Case study of a minibinder against a CHC2-type zinc finger protein

The target was a CHC2-type zinc finger domain-containing protein from Comamonadaceae, possibly represented here by a single domain. Its site spanned short strands, adjoining loops and neighbouring helices, mixing hydrophobic and charged side chains.

Target sequence: MGNFIKEQLPDPVSFYESVGLVLQPGKKWRTTRCEFHGSSDSMRVNSDSGAFVCMAGCGAKGGDVLAYHMASNGVGFVEAAKALGAYRDDGKPHQGSAKPSPVPARALLEVAALELTICTMVLADAMNGFINDGDFDRFREATGRVIYISEVANA

The starting binder was helical and 87 residues long: DKKLKKLFKKLMKAMKKTAKWSLKNAVNPYEKNEIEGVLDILDMYDEEEEPTYESMYAALNVFLSTLVESGNAEAVEVFLDALREEL

Computed backbone of the complex, before any changes:
């Protein structure tokens, strides 16, 4: 914490424009293209916090401009923080980034079961009168995410 | 849809409760930033007057992917407990 100075991160609007994004008009959440899968208007960026999320479901998301820099440049936390001017070198040995403990396979299966439960609830609602090709595509995407979670658990 | 709106509200409560718990217990500045970002993204979805299944699923996917990437098994248990309270 003492080395990372969140308040020194660049202003989100300035950052996103500096990397070549054109932000559509908006107050807090502004629309722009998603560089991660190449759409013209699927990315939402928060002009206050810098959070971003791809609304097309390509998986691109992050908590601030730092996370965007990490993802777009393939660099780690410390390198990104230095590049954005938000890292103070205090001369101490760098504490390695906290690597999360592996999530147990049982926990991953419980998350997958939750995803399937939600899909079942969506299907039940559709059977009560509303299903379209878009709803079916969303079900397909949900099952793909369950498969992905299962693959992570078995890796 | 009135039924969808109720479901989304319950899921949103559980997701936000879990994210706030995770933020309170995070010591890693990267983890703190990501959890704060998840809360911002969830707020974006929560502000919709007429949620769709697409928006509900998208919000849930952002939250779940962050939860899995964190590697924090206790956070998963907190989320499942929060769901049981709401559902």
């Amino acid at each position: 914490m003492g080395n990372f100075i969140k308040e020194q991160l660049p202003d989100p609007v300035s950052f996103y424009e500096s990397v070549g994004l054109v932000l559509q008009p908006g107050k807090k959440w502004r629309t722009t293209r998603c560089e991660f899968h190449g759409s013209s208007d699927s990315m939402r960026v928060n002009s206050d916090s810098g959070a971003f999320v791809c609304m097309a479901g390509c998986g691109a998301k992050g908590g601030d401009v730092l996370a965007y820099h990490m993802a777009s440049n393939g660099v780690g936390f410390v390198e990104a923080a230095k590049a954005l001017g938000a890292y103070r070198d205090d001369g101490k040995p760098h504490q390695g980034s906290a690597k999360p403990s592996p999530v147990p396979a049982r926990a991953l299966l419980e998350v997958a079961a939750l995803e399937l439960t939600i899909c079942t609830m969506v299907l039940a609602d559709a059977m009560n009168g509303f299903i379209n090709d878009g709803d079916f595509d969303r079900f397909r995407e949900a099952t793909g995410r369950v498969i992905y979670i299962s693959e992570v658990a078995n890796a | 849809d009135k039924k969808l709106k109720k479901l989304f509200k319950k899921l949103m409560k559980a997701m936000k409760k879990t994210a706030k718990w995770s933020l309170k217990n995070a010591v890693n500045p990267y983890e703190k930033n990501e959890i704060e970002g998840v809360l911002d993204i969830l707020d974006m979805y929560d502000e919709e007057e007429e949620p769709t299944y697409e928006s509900m699923y998208a919000a849930l996917n952002v939250f779940l992917s962050t939860l899995v990437e964190s590697g924090n098994a206790e956070a998963v248990e907190v989320f499942l407990d929060a769901l049981r309270e709401e559902l």

Initially, its second helix lay across target Trp29, Val53 and Met55 and reached target Lys6 and Asp64, while its third helix met target Lys61. All structures and binding outcomes here were computed, and none was measured. Every mutation was made in the binder, on the running best.

1. The design bearing asparagine 61 to glutamine and glutamate 69 to aspartate was predicted to bind worse than the starting binder. Glu69 had formed a salt bridge with target Lys61, which the shorter aspartate only grazed, suggesting that charge needed reach. The pose shifted, and the new glutamine merely brushed target Glu115.

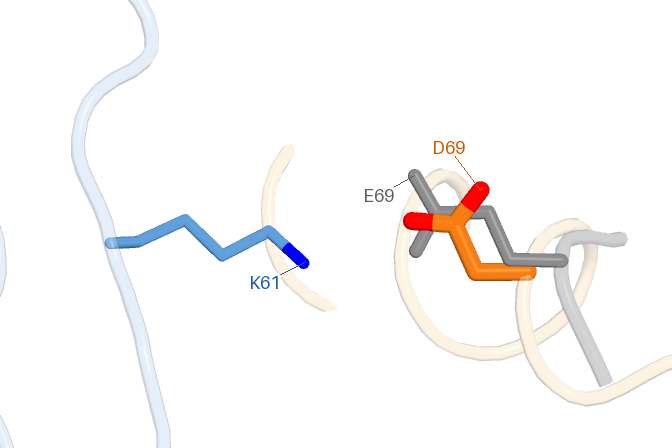
Glutamate 69 to aspartate near target Lys61, with the old side chain gray, the new one orange and target residues blue. Here and below, any dashes link polar atoms that lie close in one sampled model; a bond that most other predictions lack is treated as absent in the text.

2. The verdict on aspartate 40 to glutamine with leucine 64 to tyrosine: predicted weaker binding. Gln40 kept the hydrogen bond to target Ser49 but traded packing on target Trp29 for Ala51. Tyr64 settled against target Ala113 and Leu116. The binder moved and its Glu34 lost a hydrogen bond to the target Gly63 backbone, so the larger side chains may have displaced it.

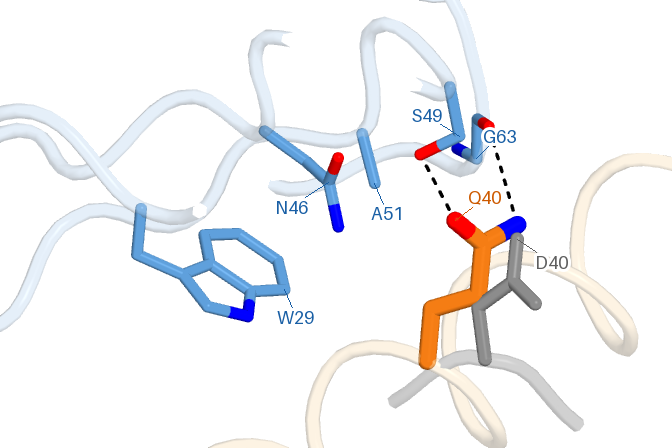
Aspartate 40 to glutamine among target Trp29, Asn46, Ser49, Ala51 and Gly63.

3. With glycine 37 to asparagine and methionine 44 to phenylalanine, predicted binding became far worse. No reliable pose emerged. Gly37 had sat near target Ala51 and Gly63, and Met44 against target Trp29, Arg44 and Met55. An added side chain or a rigid ring could each have crowded this surface.

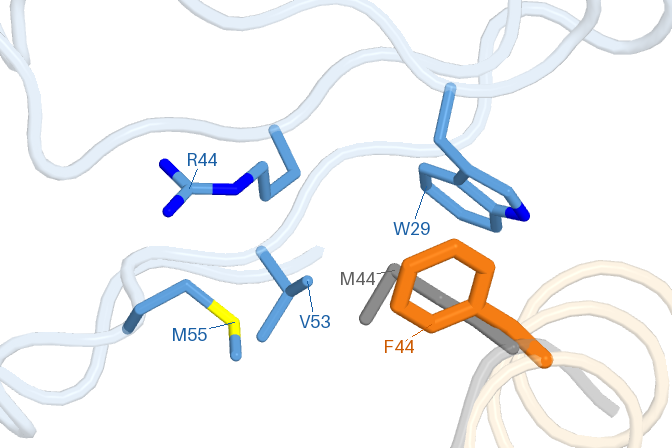
Methionine 44 to phenylalanine, laid onto the earlier pose, with target Trp29, Arg44, Val53 and Met55.

4. The design bearing asparagine 33 to glycine and leucine 60 to proline was predicted to bind far worse than the running best. Asn33 had hydrogen-bonded to target Lys6 and Asp64, which glycine could not reproduce, and the pose shifted. Position 60 made no stable contact either way, but proline may have distorted the third helix.

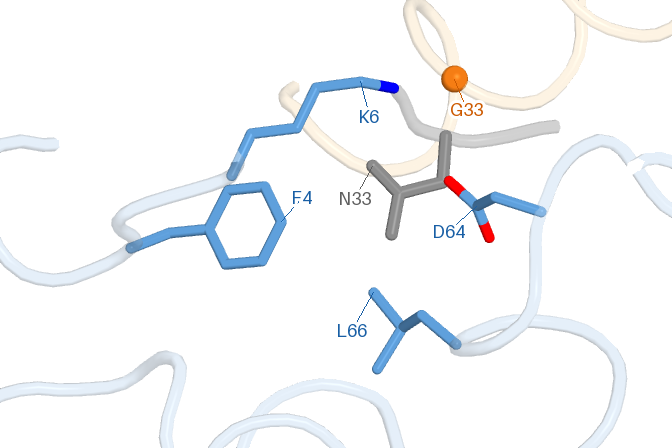
Asparagine 33 to glycine near target Phe4, Lys6, Asp64 and Leu66.

5. The verdict on alanine 58 to valine with asparagine 61 to glutamine: predicted stronger binding. Neither position had held a lasting contact. In an adjusted pose, Val58 packed against target Met55, and the longer Gln61 hydrogen-bonded to the target Gly57 backbone. The same glutamine had missed that bond in design 1, so its value may depend on context. Both mutations entered the running best.

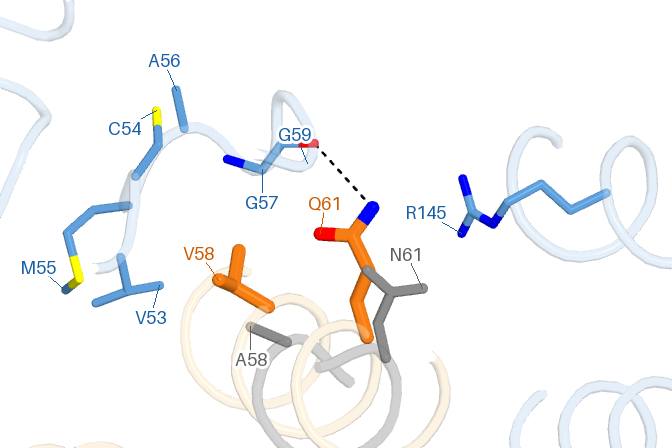
Alanine 58 to valine and asparagine 61 to glutamine near target Val53, Met55 and Gly57.

6. With valine 62 to phenylalanine and threonine 66 to isoleucine, modelled binding fell sharply. Phe62 still lay against target Lys61 and also reached target Val53, but Ile66 lacked the hydroxyl that had hydrogen-bonded to the lysine. The binder shifted and shed packing elsewhere. Surrounding a charged group with more hydrocarbon was plausibly costly.

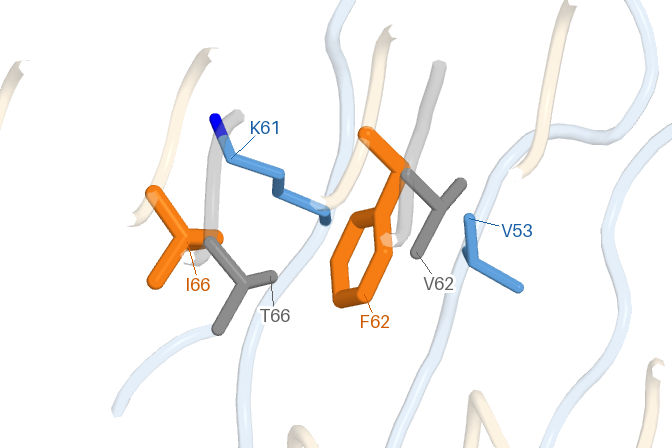
Valine 62 to phenylalanine and threonine 66 to isoleucine beside target Val53 and Lys61.

7. The design bearing valine 68 to threonine and leucine 83 to methionine was predicted to bind about as well as the running best. Thr68 kept valine's contact with target Val111 and added target Leu108 and a backbone hydrogen bond to Val103. Met83 newly reached target Leu114. Why these gains brought no advantage was unclear, and neither mutation was kept.

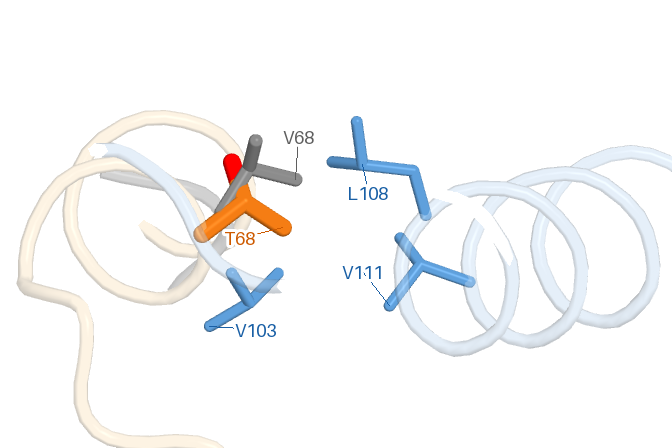
Valine 68 to threonine with target Val103, Leu108 and Val111.

8. The verdict on tyrosine 45 to phenylalanine with serine 70 to glutamine: predicted stronger binding. Both rings packed against target Met55, a nonpolar partner that may suit one without a hydroxyl. Gln70 only skimmed target Asn154, and the pose shifted with some packing lost elsewhere, so the contacts did not clearly explain the gain. Both mutations were carried forward.

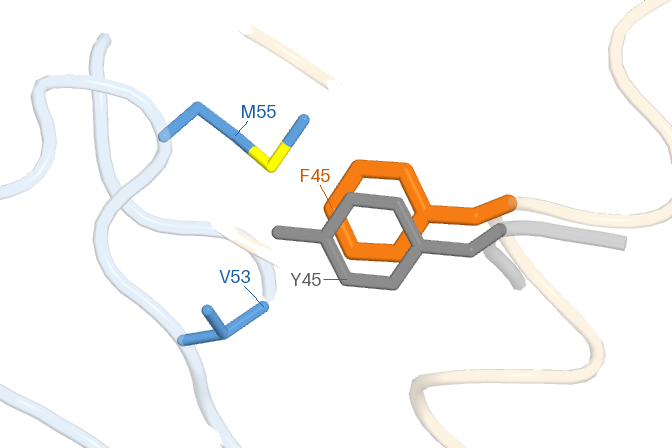
Tyrosine 45 to phenylalanine beside target Val53 and Met55.

9. With methionine 44 to tryptophan and valine 58 to phenylalanine, predicted binding deteriorated greatly. Trp44 retained target Trp29, Arg44 and Met55, and Phe58 retained target Met55, but the binder's Gln61 lost its hold on target Gly57. As in design 3, rings may have been too bulky where a flexible chain had fitted.

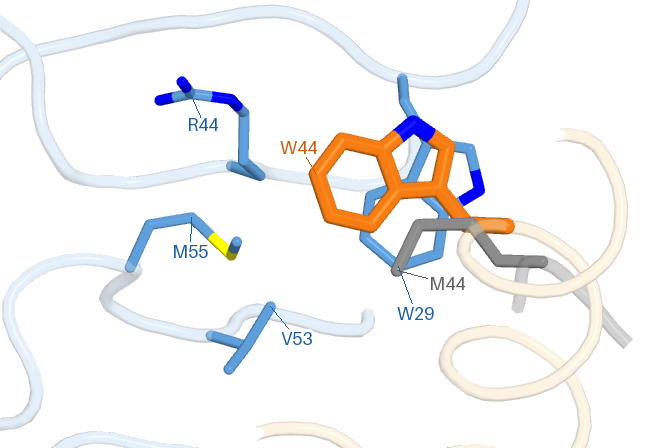
Methionine 44 to tryptophan among target Trp29, Arg44, Val53 and Met55.

10. The design bearing asparagine 72 to aspartate and alanine 73 to proline was predicted to bind worse than the running best. In a shifted pose, Asp72 only brushed target Leu109, and position 73 moved from target Glu151 to Ala153. Proline may have altered how the fourth helix began.

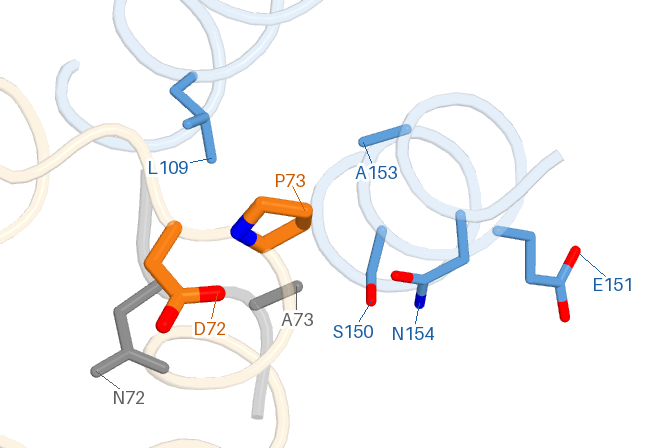
Asparagine 72 to aspartate and alanine 73 to proline near target Leu109, Glu151 and Ala153.

11. The verdict on serine 55 to aspartate with valine 76 to alanine: no expected change in binding. The pose moved, and Asp55 just reached target Met55. Val76 had packed against target Ile147, whereas alanine only grazed target Leu114, suggesting that this packing was dispensable. Neither mutation was kept.

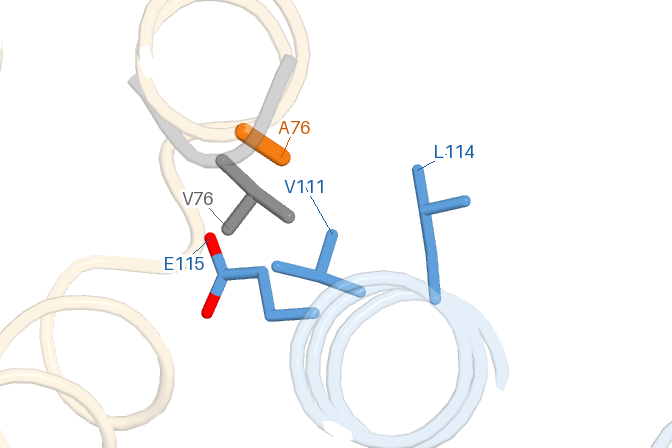
Valine 76 to alanine, with the old binder laid onto the new pose, near target Val111, Leu114 and Glu115.

12. With asparagine 33 to serine and tyrosine 53 to glutamate, modelled binding weakened. Ser33 kept the hydrogen bond to target Asp64 but not that to Lys6, presumably because a short hydroxyl spans less than an amide. Glu53 lost a faint contact with target Met121, and the shifted pose drew the binder's Val58 off target Met55.

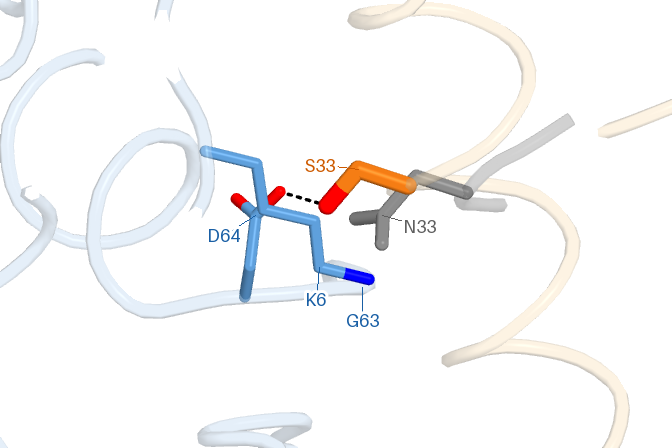
Asparagine 33 to serine with target Lys6, Gly63 and Asp64.

13. The design bearing asparagine 33 to serine and alanine 73 to proline was predicted to bind worse than the running best. Serine again lost the hydrogen bond to target Lys6, and as the binder moved, proline left target Glu151 for Pro104. Each mutation had already appeared in a design predicted to be weaker, but neither was tested alone.

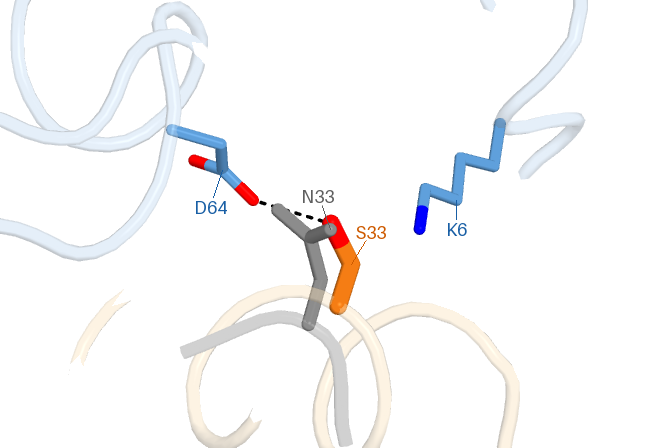
Asparagine 33 to serine, with the old binder laid onto the new pose, beside target Lys6 and Asp64.

14. The verdict on glycine 71 to histidine with alanine 73 to tyrosine: no expected change in binding. His71 lost glycine's slight contact with target Ser150 and Asn154, which Tyr73 now brushed instead of packing against target Glu151. This edge apparently had room for rings but little use for them. Neither mutation was retained.

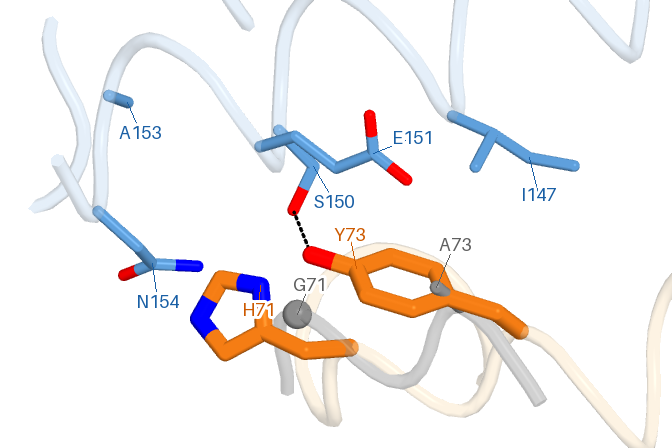
Glycine 71 to histidine and alanine 73 to tyrosine near target Ser150, Glu151 and Asn154.

15. With asparagine 28 to glycine and glutamate 69 to serine, predicted binding declined. Position 28 had no stable contact either way. Glu69 had formed salt bridges with target Lys61 and Lys99, and serine lost both. The pose shifted, costing the binder's Glu34 its bond to target Gly63. Together with design 1, this suggested that position 69 needed both length and charge.

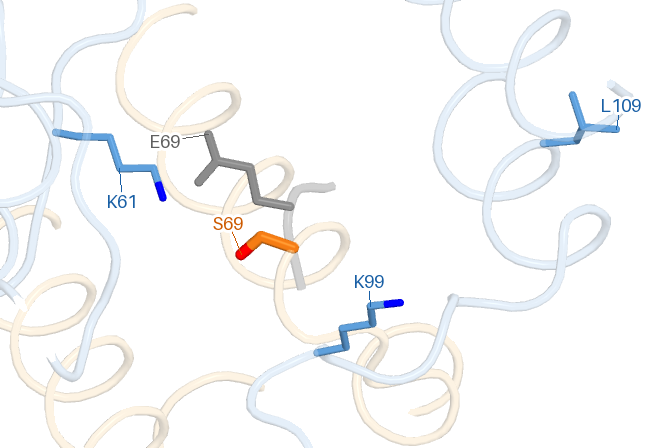
Glutamate 69 to serine near target Lys61, Lys99 and Leu109.

16. The design bearing glutamate 36 to phenylalanine and glycine 71 to histidine was predicted to bind about as well as the running best. Phe36 gave up the salt bridge to target Lys6, and His71 only skimmed target Ser101 and Val103 in a shifted pose. That salt bridge therefore seemed to contribute little. Neither mutation was kept.

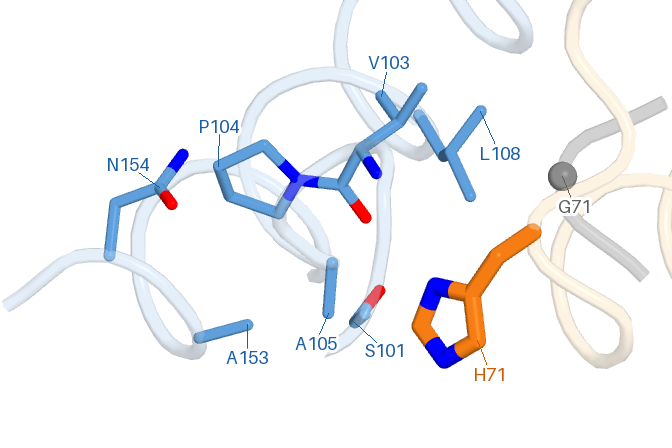
Glycine 71 to histidine near target Ser101, Val103 and Asn154.

The best overall was design 8, which carried Phe45, Val58, Gln61 and Gln70. Its interface was modelled with confidence, and it was predicted to bind far better than the starting binder.

Final sequence: DKKLKKLFKKLMKAMKKTAKWSLKNAVNPYEKNEIEGVLDILDMFDEEEEPTYESMYVALQVFLSTLVEQGNAEAVEVFLDALREEL

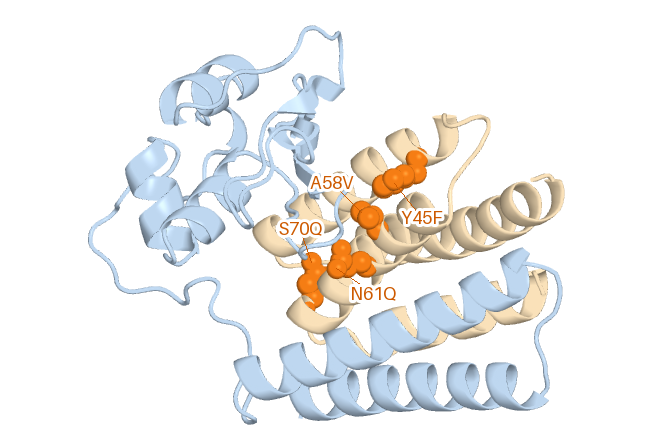
The final complex, with the target pale blue, the binder pale orange and side chains that differ from the start as orange spheres.

Because mutations came in pairs, preferences at single positions remained inferences. The predictions favored a fitted hydrophobic patch on the binder: Ile41 on target Trp29 and Val53, and flexible Met44, Phe45 and compact Val58 around target Met55. They also favored polar side chains of matching reach: Asn33 between target Lys6 and Asp64, Asp40 at target Ser49, Gln61 at the target Gly57 backbone, Thr66 at target Lys61, and Glu69 between target Lys61 and Lys99. Binder positions 36, 55, 68, 71, 76 and 83 appeared tolerant. The predictions argued against added bulk at binder positions 37, 40 and 64, rings at 44, 58 and 62, proline at 60 or 73, a nonpolar residue at 66, and shorter side chains at 33 and 69.